# Fitting an antibody to a Klebsiella AraC family regulator

The surface this antibody covers is made of two helical stretches and the loops beside them, with hydrophobic side chains set among polar and acidic ones. It belongs to an AraC family transcriptional regulator from Klebsiella variicola. All structures and changes in binding described here come from computation, not from measurement.

Target sequence: MQHHVPLSDSIISNSQTLVNSAIQYIYQNIKNNISVYDISEYLQVSRQYVHRIFKKQTGMTVNTFISHKKNRICDDGYHPRY

Starting antibody Fv: VH: EVQLVESGGGLIQPGGSLRLSCAASGFTISSYAMSWVRQAPGKGLEWVSVIFRRGTIYYADSVKGRFTISRDNSKNTLYLQMSSLRAEDTAVYYCARLNFIALAYWGQGTMVTVSS VL: DIQMTQSPFTLSASVGDRVTITCRASQSFYINVNWYQQKPGKAPKLLIYANNNLLSGVPSRFSGSESGTDFTLTISSLQPEDFATYYCQQHSATSITFGQGTKVEIK

The predicted pose of the binder on its target:
Amino acid sequence: MQHHVPLSDSIISNSQTLVNSAIQYIYQNIKNNISVYDISEYLQVSRQYVHRIFKKQTGMTVNTFISHKKNRICDDGYHPRY
Amino acid sequence: EVQLVESGGGLIQPGGSLRLSCAASGFTISSYAMSWVRQAPGKGLEWVSVIFRRGTIYYADSVKGRFTISRDNSKNTLYLQMSSLRAEDTAVYYCARLNFIALAYWGQGTMVTVSS
Amino acid sequence: DIQMTQSPFTLSASVGDRVTITCRASQSFYINVNWYQQKPGKAPKLLIYANNNLLSGVPSRFSGSESGTDFTLTISSLQPEDFATYYCQQHSATSITFGQGTKVEIK
């Protein structure tokens, strides 16, 4: 099973922290090509889990979020603290 | 129980080579990013290298070109191949496992001394 | 490339004191910072991950916070077992960087 919510490792506790860290990764790397695979490798959880929790918490897919932030950086240089 | 046991440290001349091993138990090493961190005597922690689950590798600038991180999944073991060793590489070398974005489990360390 | 500047280098305190240790990041936003405790002759031990998440089993007197580029570890009431060296650490996409460490000593 590559739904690696680390159940045996009690260190990672909530999806809000994971999504916040995914957003930090996206902003740090917004000038590069970013994939869900890259985010899942950074967070050390499954790609499927990233996709699910990201949509649940932000209301949009990872790819849509990346596209929005690339467009906003081109338009106004905005960096939301989310 | 998660355990990490480093070995292979010792006294080596400058310019020499040494391979460190980190035997993992209680988990499958290929399921986590793994890192080497070193600490010179009386000094702070210095990150050395990381290998991610899919095999992507990064090095600190101070060791790039001289050190190679690798793993053997059949032996559940992480390696650090060190070459062109210098006095400033003298340190305790720790093996650590990343959970999420943090170095959650650490070995006891193995001492490398680079001295004439 | 994110530099972590940790202060103070050494801190003298008494049991019961409130202790605050600060790391300042060279970049101003979206940084995850972890905190570690290390006692002499021992490997570091993770205390706090992702700025303010207390690891299970770590006493509640430890807490982490962030404000801009400043990341803090606070010990609300210092205990005898808390005399140790503390490190902050950031994890970017391509590198891991530690602060220089803060040795907490008995006053």

Antibody residues carry HC or LC, for heavy or light chain, and are numbered sequentially along each chain. Residues without a prefix are the target's. Each step is compared with the working design, the best so far.

## CDR-H1 and CDR-L1

What happens with HC A33K/LC Y30P? HC Ala33 rests against Gln44 and hydrogen-bonds to it through its backbone. LC Tyr30 lies across Gln24, Tyr27, His79 and Arg81, with hydrogen bonds involving Gln28 and His79.

Predicted affinity is higher, and both edits enter the working design. The lysine keeps the Gln44 contacts and reaches the backbone of Tyr42, while the proline touches only Gln24. The tyrosine's broad footprint seems dispensable, though neither edit can take the credit alone.

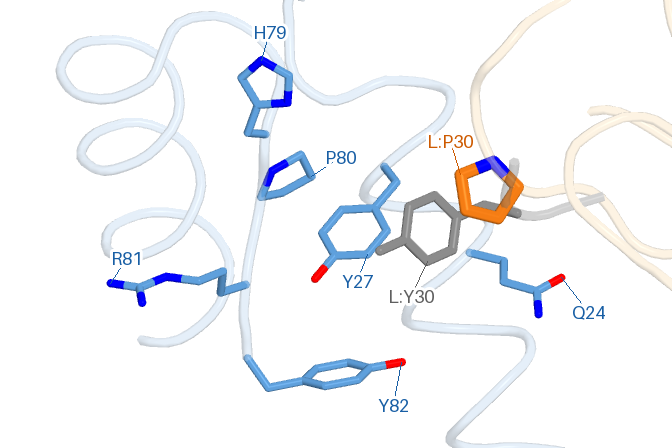
LC Y30P near Gln24, Tyr27, His79 and Arg81, with the old side chain gray, the new one orange and target residues blue. Dashes in these pictures mark polar contacts in a single prediction; some don't hold up in repeat predictions, and the text doesn't count them.

Does a hydroxyl next door, LC I31T, make a difference? LC Ile31 only grazes Gln24 and Gln28.

The design ranks about the same, so isoleucine stays. Threonine does hydrogen-bond to Gln24, but such a bond may do little more than replace one with water.

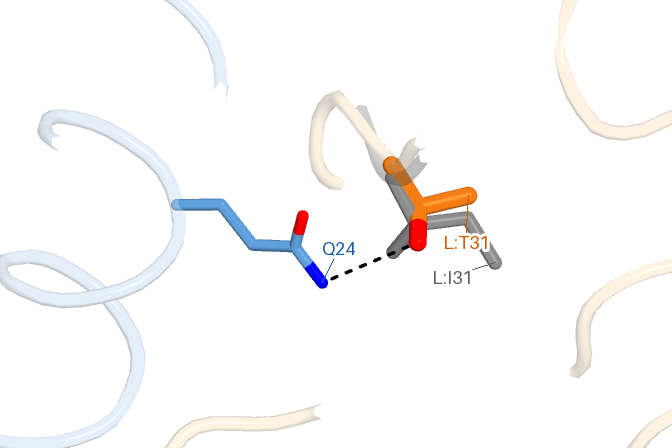
LC I31T beside Gln24, with the old binder overlaid on the new pose.

How does HC K33V/LC F29L compare? HC Lys33 holds Gln44 and the Tyr42 backbone, and LC Phe29 leans on Gln28.

Predicted affinity hardly moves, and the pair is set aside. Valine keeps the Gln44 contacts without the Tyr42 bond, and leucine just brushes Tyr27 and Gln28. New hydrogen bonds elsewhere, including HC Arg53 to Glu41, may offset the losses.

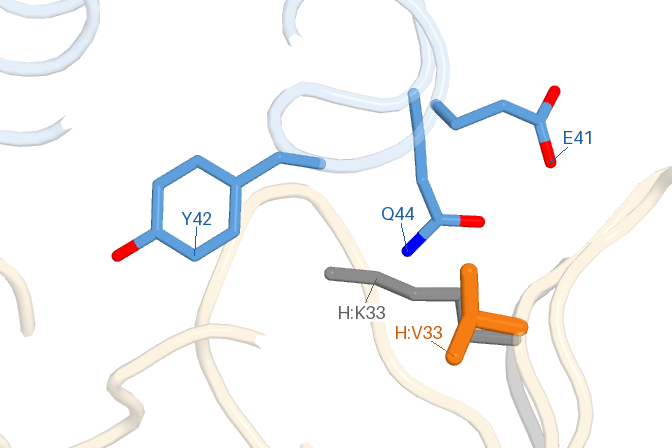
HC K33V beside Glu41, Tyr42 and Gln44.

## Around the rim and the target's N-terminal loop

What does HC T56S do in CDR-H2? HC Thr56 has no lasting contact with the target.

The ranking is essentially unchanged, and threonine remains. Serine makes no stable contact either, so the missing methyl group probably has little to do here.

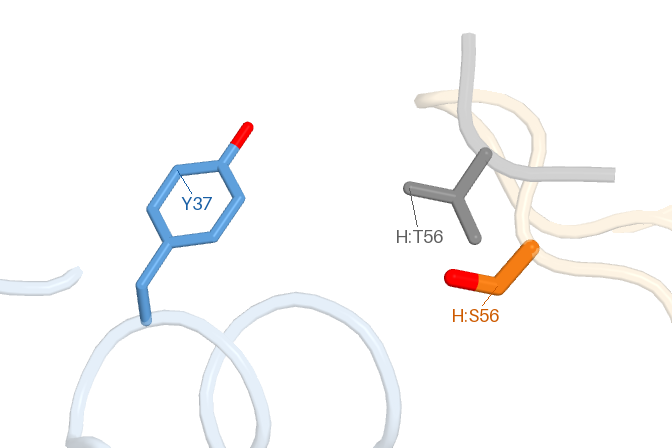
HC T56S, shown with Tyr37.

What about shortening a CDR-L2 side chain with LC L55V? LC Leu55 sits against Ser10 and Ile11.

The edit is computed to be neutral and is not kept. Valine scarcely reaches Ile11, which suggests that this bit of packing contributes little.

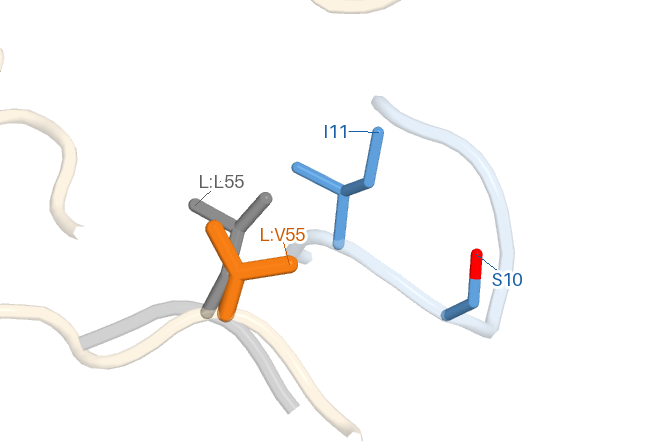
LC L55V next to Ser10 and Ile11.

How does the interface take LC Y49L/S92Y? The framework residue LC Tyr49 covers Ile11 and Ile12 and hydrogen-bonds to the Ile12 backbone. LC Ser92 is in faint contact with Gln28 and Tyr42.

This version ranks lower and is dropped. Leucine only skims Ser13, the new tyrosine meets Gln28, and the pose moves, with LC Asn32 losing its bonds to Gln24. Either the lost loop contacts or the added bulk in CDR-L3 could be responsible.

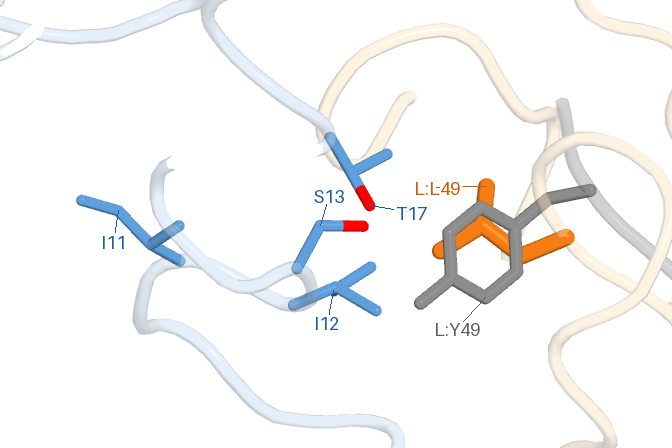
LC Y49L near Ile11, Ile12, Ser13 and Thr17.

Does HC R97S, at the base of CDR-H3, matter? HC Arg97 forms a salt bridge with Asp9 in the starting model but has no persistent target contact in the working design.

Predicted affinity stays level, so arginine is retained. Serine touches Leu7, as do HC Phe27 and HC Tyr105. The loop appears able to settle differently at little gain or cost.

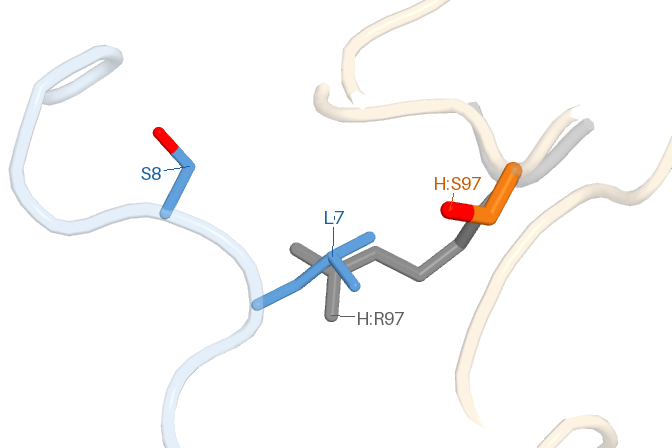
HC R97S beside Leu7 and Ser8.

What comes of two smaller side chains, LC I31A/Y49S? LC Ile31 lightly touches Gln24 and Gln28, while LC Tyr49 engages Ile11 and Ile12.

The pair is computed to be unfavorable and is discarded. Alanine makes only glancing contact with Asn20 and Gln24, and serine with Ile11. Some heavy-chain contacts with Glu41 and Gln44 also disappear. Reduced hydrophobic cover may be the cause, but the two edits cannot be separated.

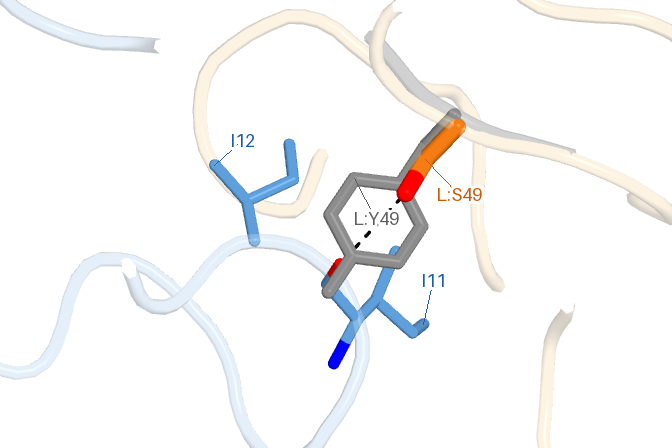
LC Y49S near Ile11 and Ile12, with the old binder overlaid on the new pose.

And HC Y105E/LC H91F? HC Tyr105 lies against Ser8 and hydrogen-bonds to it. LC His91 contacts Tyr42, both by packing and through a backbone hydrogen bond.

Predicted affinity is lower, so neither edit is adopted. Glutamate finds no steady partner, whereas phenylalanine keeps Tyr42 and adds a backbone bond to Gln24. The pose shifts, and heavy-chain bonds to Ser40 and Gln44 break. A negative charge near the loop bearing Asp9 may be unwelcome, though the larger ring could also be at fault.

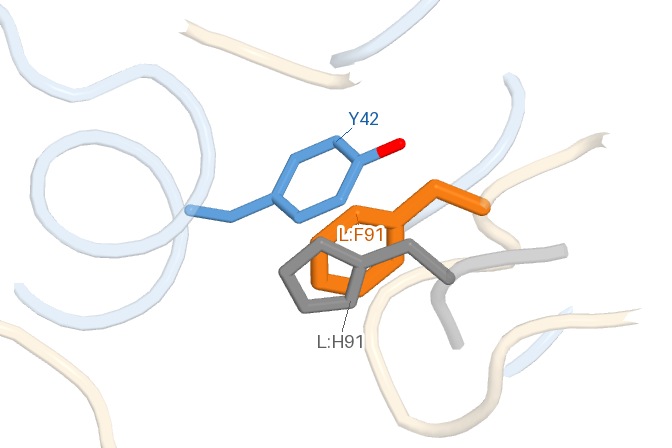
LC H91F against Tyr42.

Where does LC Y49A/L55I land? Both original residues face the N-terminal loop, LC Tyr49 at Ile11 and Ile12, and LC Leu55 at Ser10 and Ile11.

It ranks alongside the working design, which stays as it is. In a shifted pose, alanine meets Ile12 and isoleucine meets Leu7. The tyrosine is thus replaceable in this setting, so its removal alone may not explain the earlier declines.

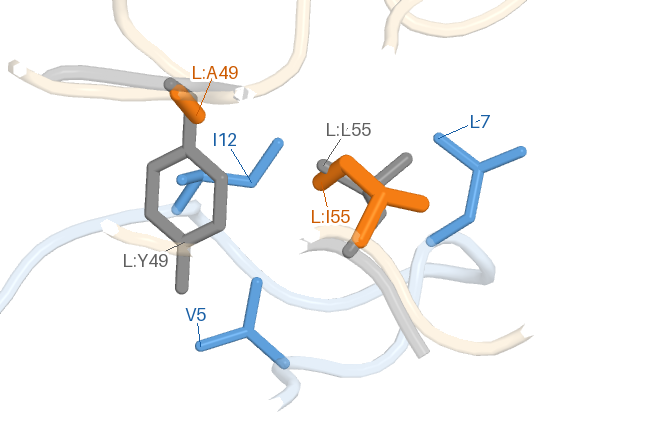
LC Y49A/L55I near Val5, Leu7 and Ile12, with the old binder overlaid on the new pose.

## The CDR3 loops and the helix bearing Gln24

What follows from HC L98I/LC A93S? HC Leu98 makes a backbone hydrogen bond to Gln44, and LC Ala93 rests on Tyr25.

The design ranks higher, and both edits are carried forward. Isoleucine preserves the Gln44 bond. Serine stays on Tyr25 and adds a hydrogen bond to Asn29 and a backbone bond to Gln28. A small hydroxyl plausibly suits this amide-rich helix end, although isoleucine may also help by shaping CDR-H3.

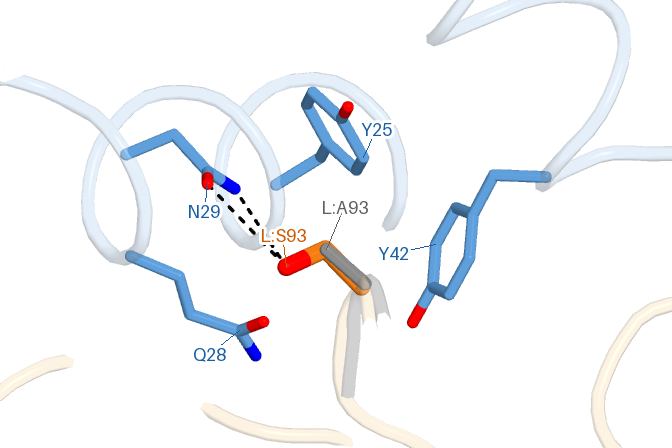
LC A93S among Tyr25, Gln28, Asn29 and Tyr42.

What if LC position 30 changes again, with LC P30I? In the current model, LC Pro30 lies against Tyr27.

Predicted affinity is higher, and isoleucine joins the working design. It hardly touches Gln24, so its own contacts do not explain the gain. Its neighbor LC Ile31, however, now nestles against Asn20 and makes a backbone bond to Gln24. Freed from proline's ring, the loop may sit better on the helix.

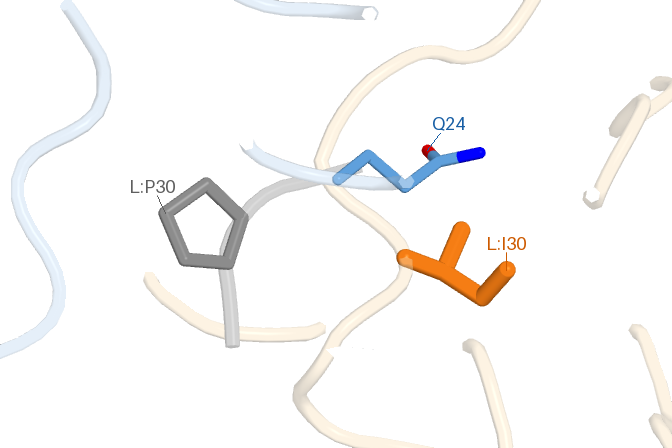
LC P30I near Gln24, with the old binder overlaid on the new pose.

Does a charge in CDR-H3, HC N99D, change anything? HC Asn99 sits against Ile11.

The computed effect is negligible, and asparagine stays. Aspartate keeps that contact and adds a hydrogen bond to the Ile11 backbone. The cost of stripping water from a carboxylate, or the nearby Asp9, could cancel the benefit.

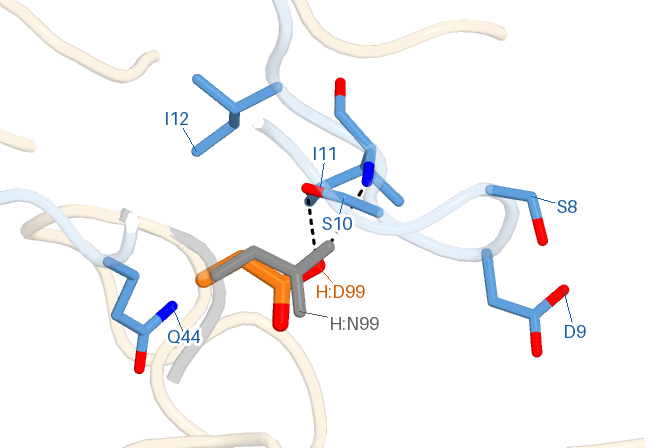
HC N99D beside the loop from Ser8 to Ile12, and Gln44.

## CDR-H2 and the surface around Glu41

How does HC Y32D/R53S fare? HC Tyr32 only brushes Leu7, Ser8 and Gln44. HC Arg53 forms a salt bridge with Glu41, lies along Glu41 and Gln44, and hydrogen-bonds to the backbones of Ser40 and Val45.

The result ranks lower and is not taken up. Aspartate just grazes Gln44, and serine Glu41. HC Arg54 loses its own salt bridge to Glu41 as well. Losing the arginine's network is the likely cause, though the added negative charge may contribute.

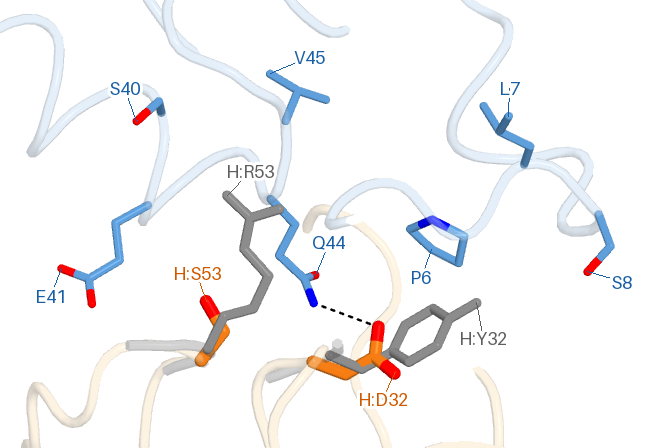
HC Y32D/R53S near Leu7, Ser8, Ser40, Glu41, Gln44 and Val45.

What about an aromatic ring there, in HC R53Y/I101T? HC Arg53 has the same salt bridge and backbone bonds, and HC Ile101 presses against Tyr42.

Predicted affinity is far lower, and the working design stands. Tyrosine still lies on Glu41 and Gln44 but makes none of arginine's polar bonds, while threonine almost loses Tyr42. Weakening two neighboring anchors together may explain the size of the drop.

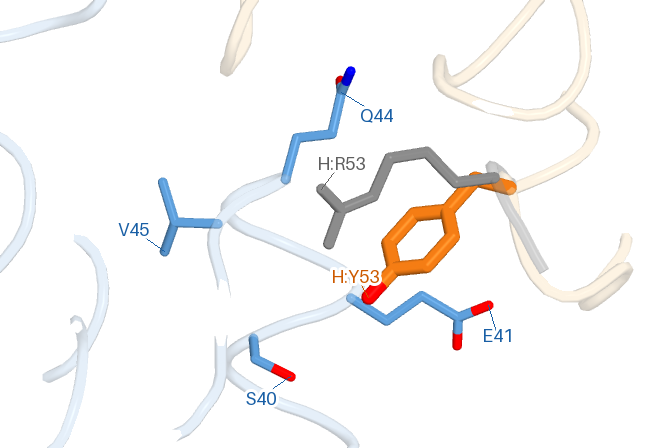
HC R53Y near Ser40, Glu41, Gln44 and Val45.

How does HC R53K/LC I31W, which keeps the positive charge, compare? HC Arg53 ties together Ser40, Glu41, Gln44 and Val45. LC Ile31 contacts Asn20 and Gln24, with a backbone bond to the latter.

These edits are computed to be unfavorable and are left out. Lysine makes only marginal contact with Glu41 and Gln44. Tryptophan keeps isoleucine's contacts and spreads onto Ile23 and Tyr27, and the pose shifts. Lysine probably cannot match the reach of arginine's flat, multi-donor guanidinium group, though the bulky tryptophan could share the blame.

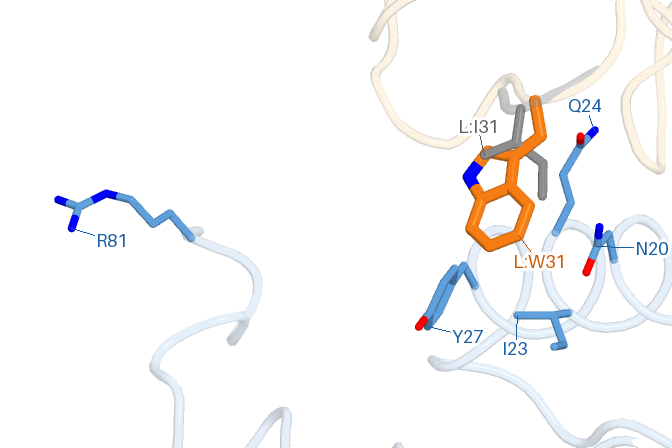
LC I31W against Asn20, Ile23, Gln24 and Tyr27.

## The whole interface

The best design carries HC A33K/L98I and LC Y30I/A93S. It ranks far higher than the start, and its modelled interface is moderately confident.

Final sequence: VH: EVQLVESGGGLIQPGGSLRLSCAASGFTISSYKMSWVRQAPGKGLEWVSVIFRRGTIYYADSVKGRFTISRDNSKNTLYLQMSSLRAEDTAVYYCARINFIALAYWGQGTMVTVSS VL: DIQMTQSPFTLSASVGDRVTITCRASQSFIINVNWYQQKPGKAPKLLIYANNNLLSGVPSRFSGSESGTDFTLTISSLQPEDFATYYCQQHSSTSITFGQGTKVEIK

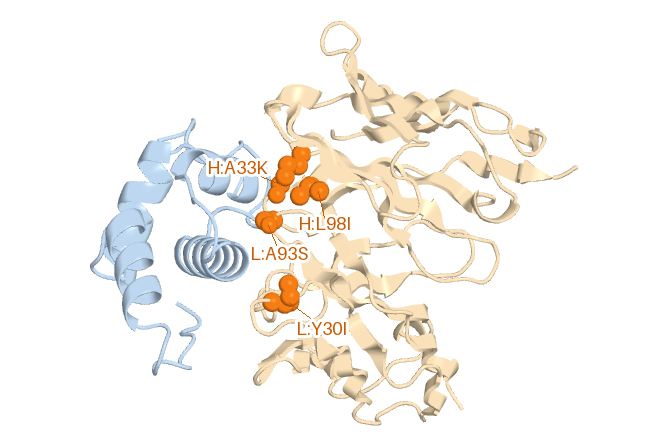
The final complex, with the target pale blue, the binder pale orange and side chains that differ from the start as orange spheres.

The predictions favor a heavy chain that grips the stretch from Ser40 to Val45. Arginine at HC 53 pairs with Glu41 and bonds to the target backbone, supported by HC Arg54. Every design that replaces HC Arg53 ranks lower, although each carries a second edit. HC Lys33 and HC Ile98 hold Gln44 through their backbones. For hydrophobic cover, HC Ile101 and LC His91 meet Tyr42, while HC Phe100, never varied, spans Thr17, Leu18, Ser21 and Leu43.

On the helix from Asn20 to Asn29, the models favor moderately sized side chains: isoleucine over proline at LC 30, isoleucine or threonine at LC 31, and a small polar serine at LC 93. The N-terminal loop seems more forgiving, with little predicted effect from the single edits at LC 55, HC 97 and HC 99.

The predictions argue chiefly against giving up HC Arg53, especially along with the packing on Tyr42. More tentatively, they discourage acidic residues at HC 32 and 105, larger rings at LC 31, 91 and 92, and shrinking LC 31 and 49 together.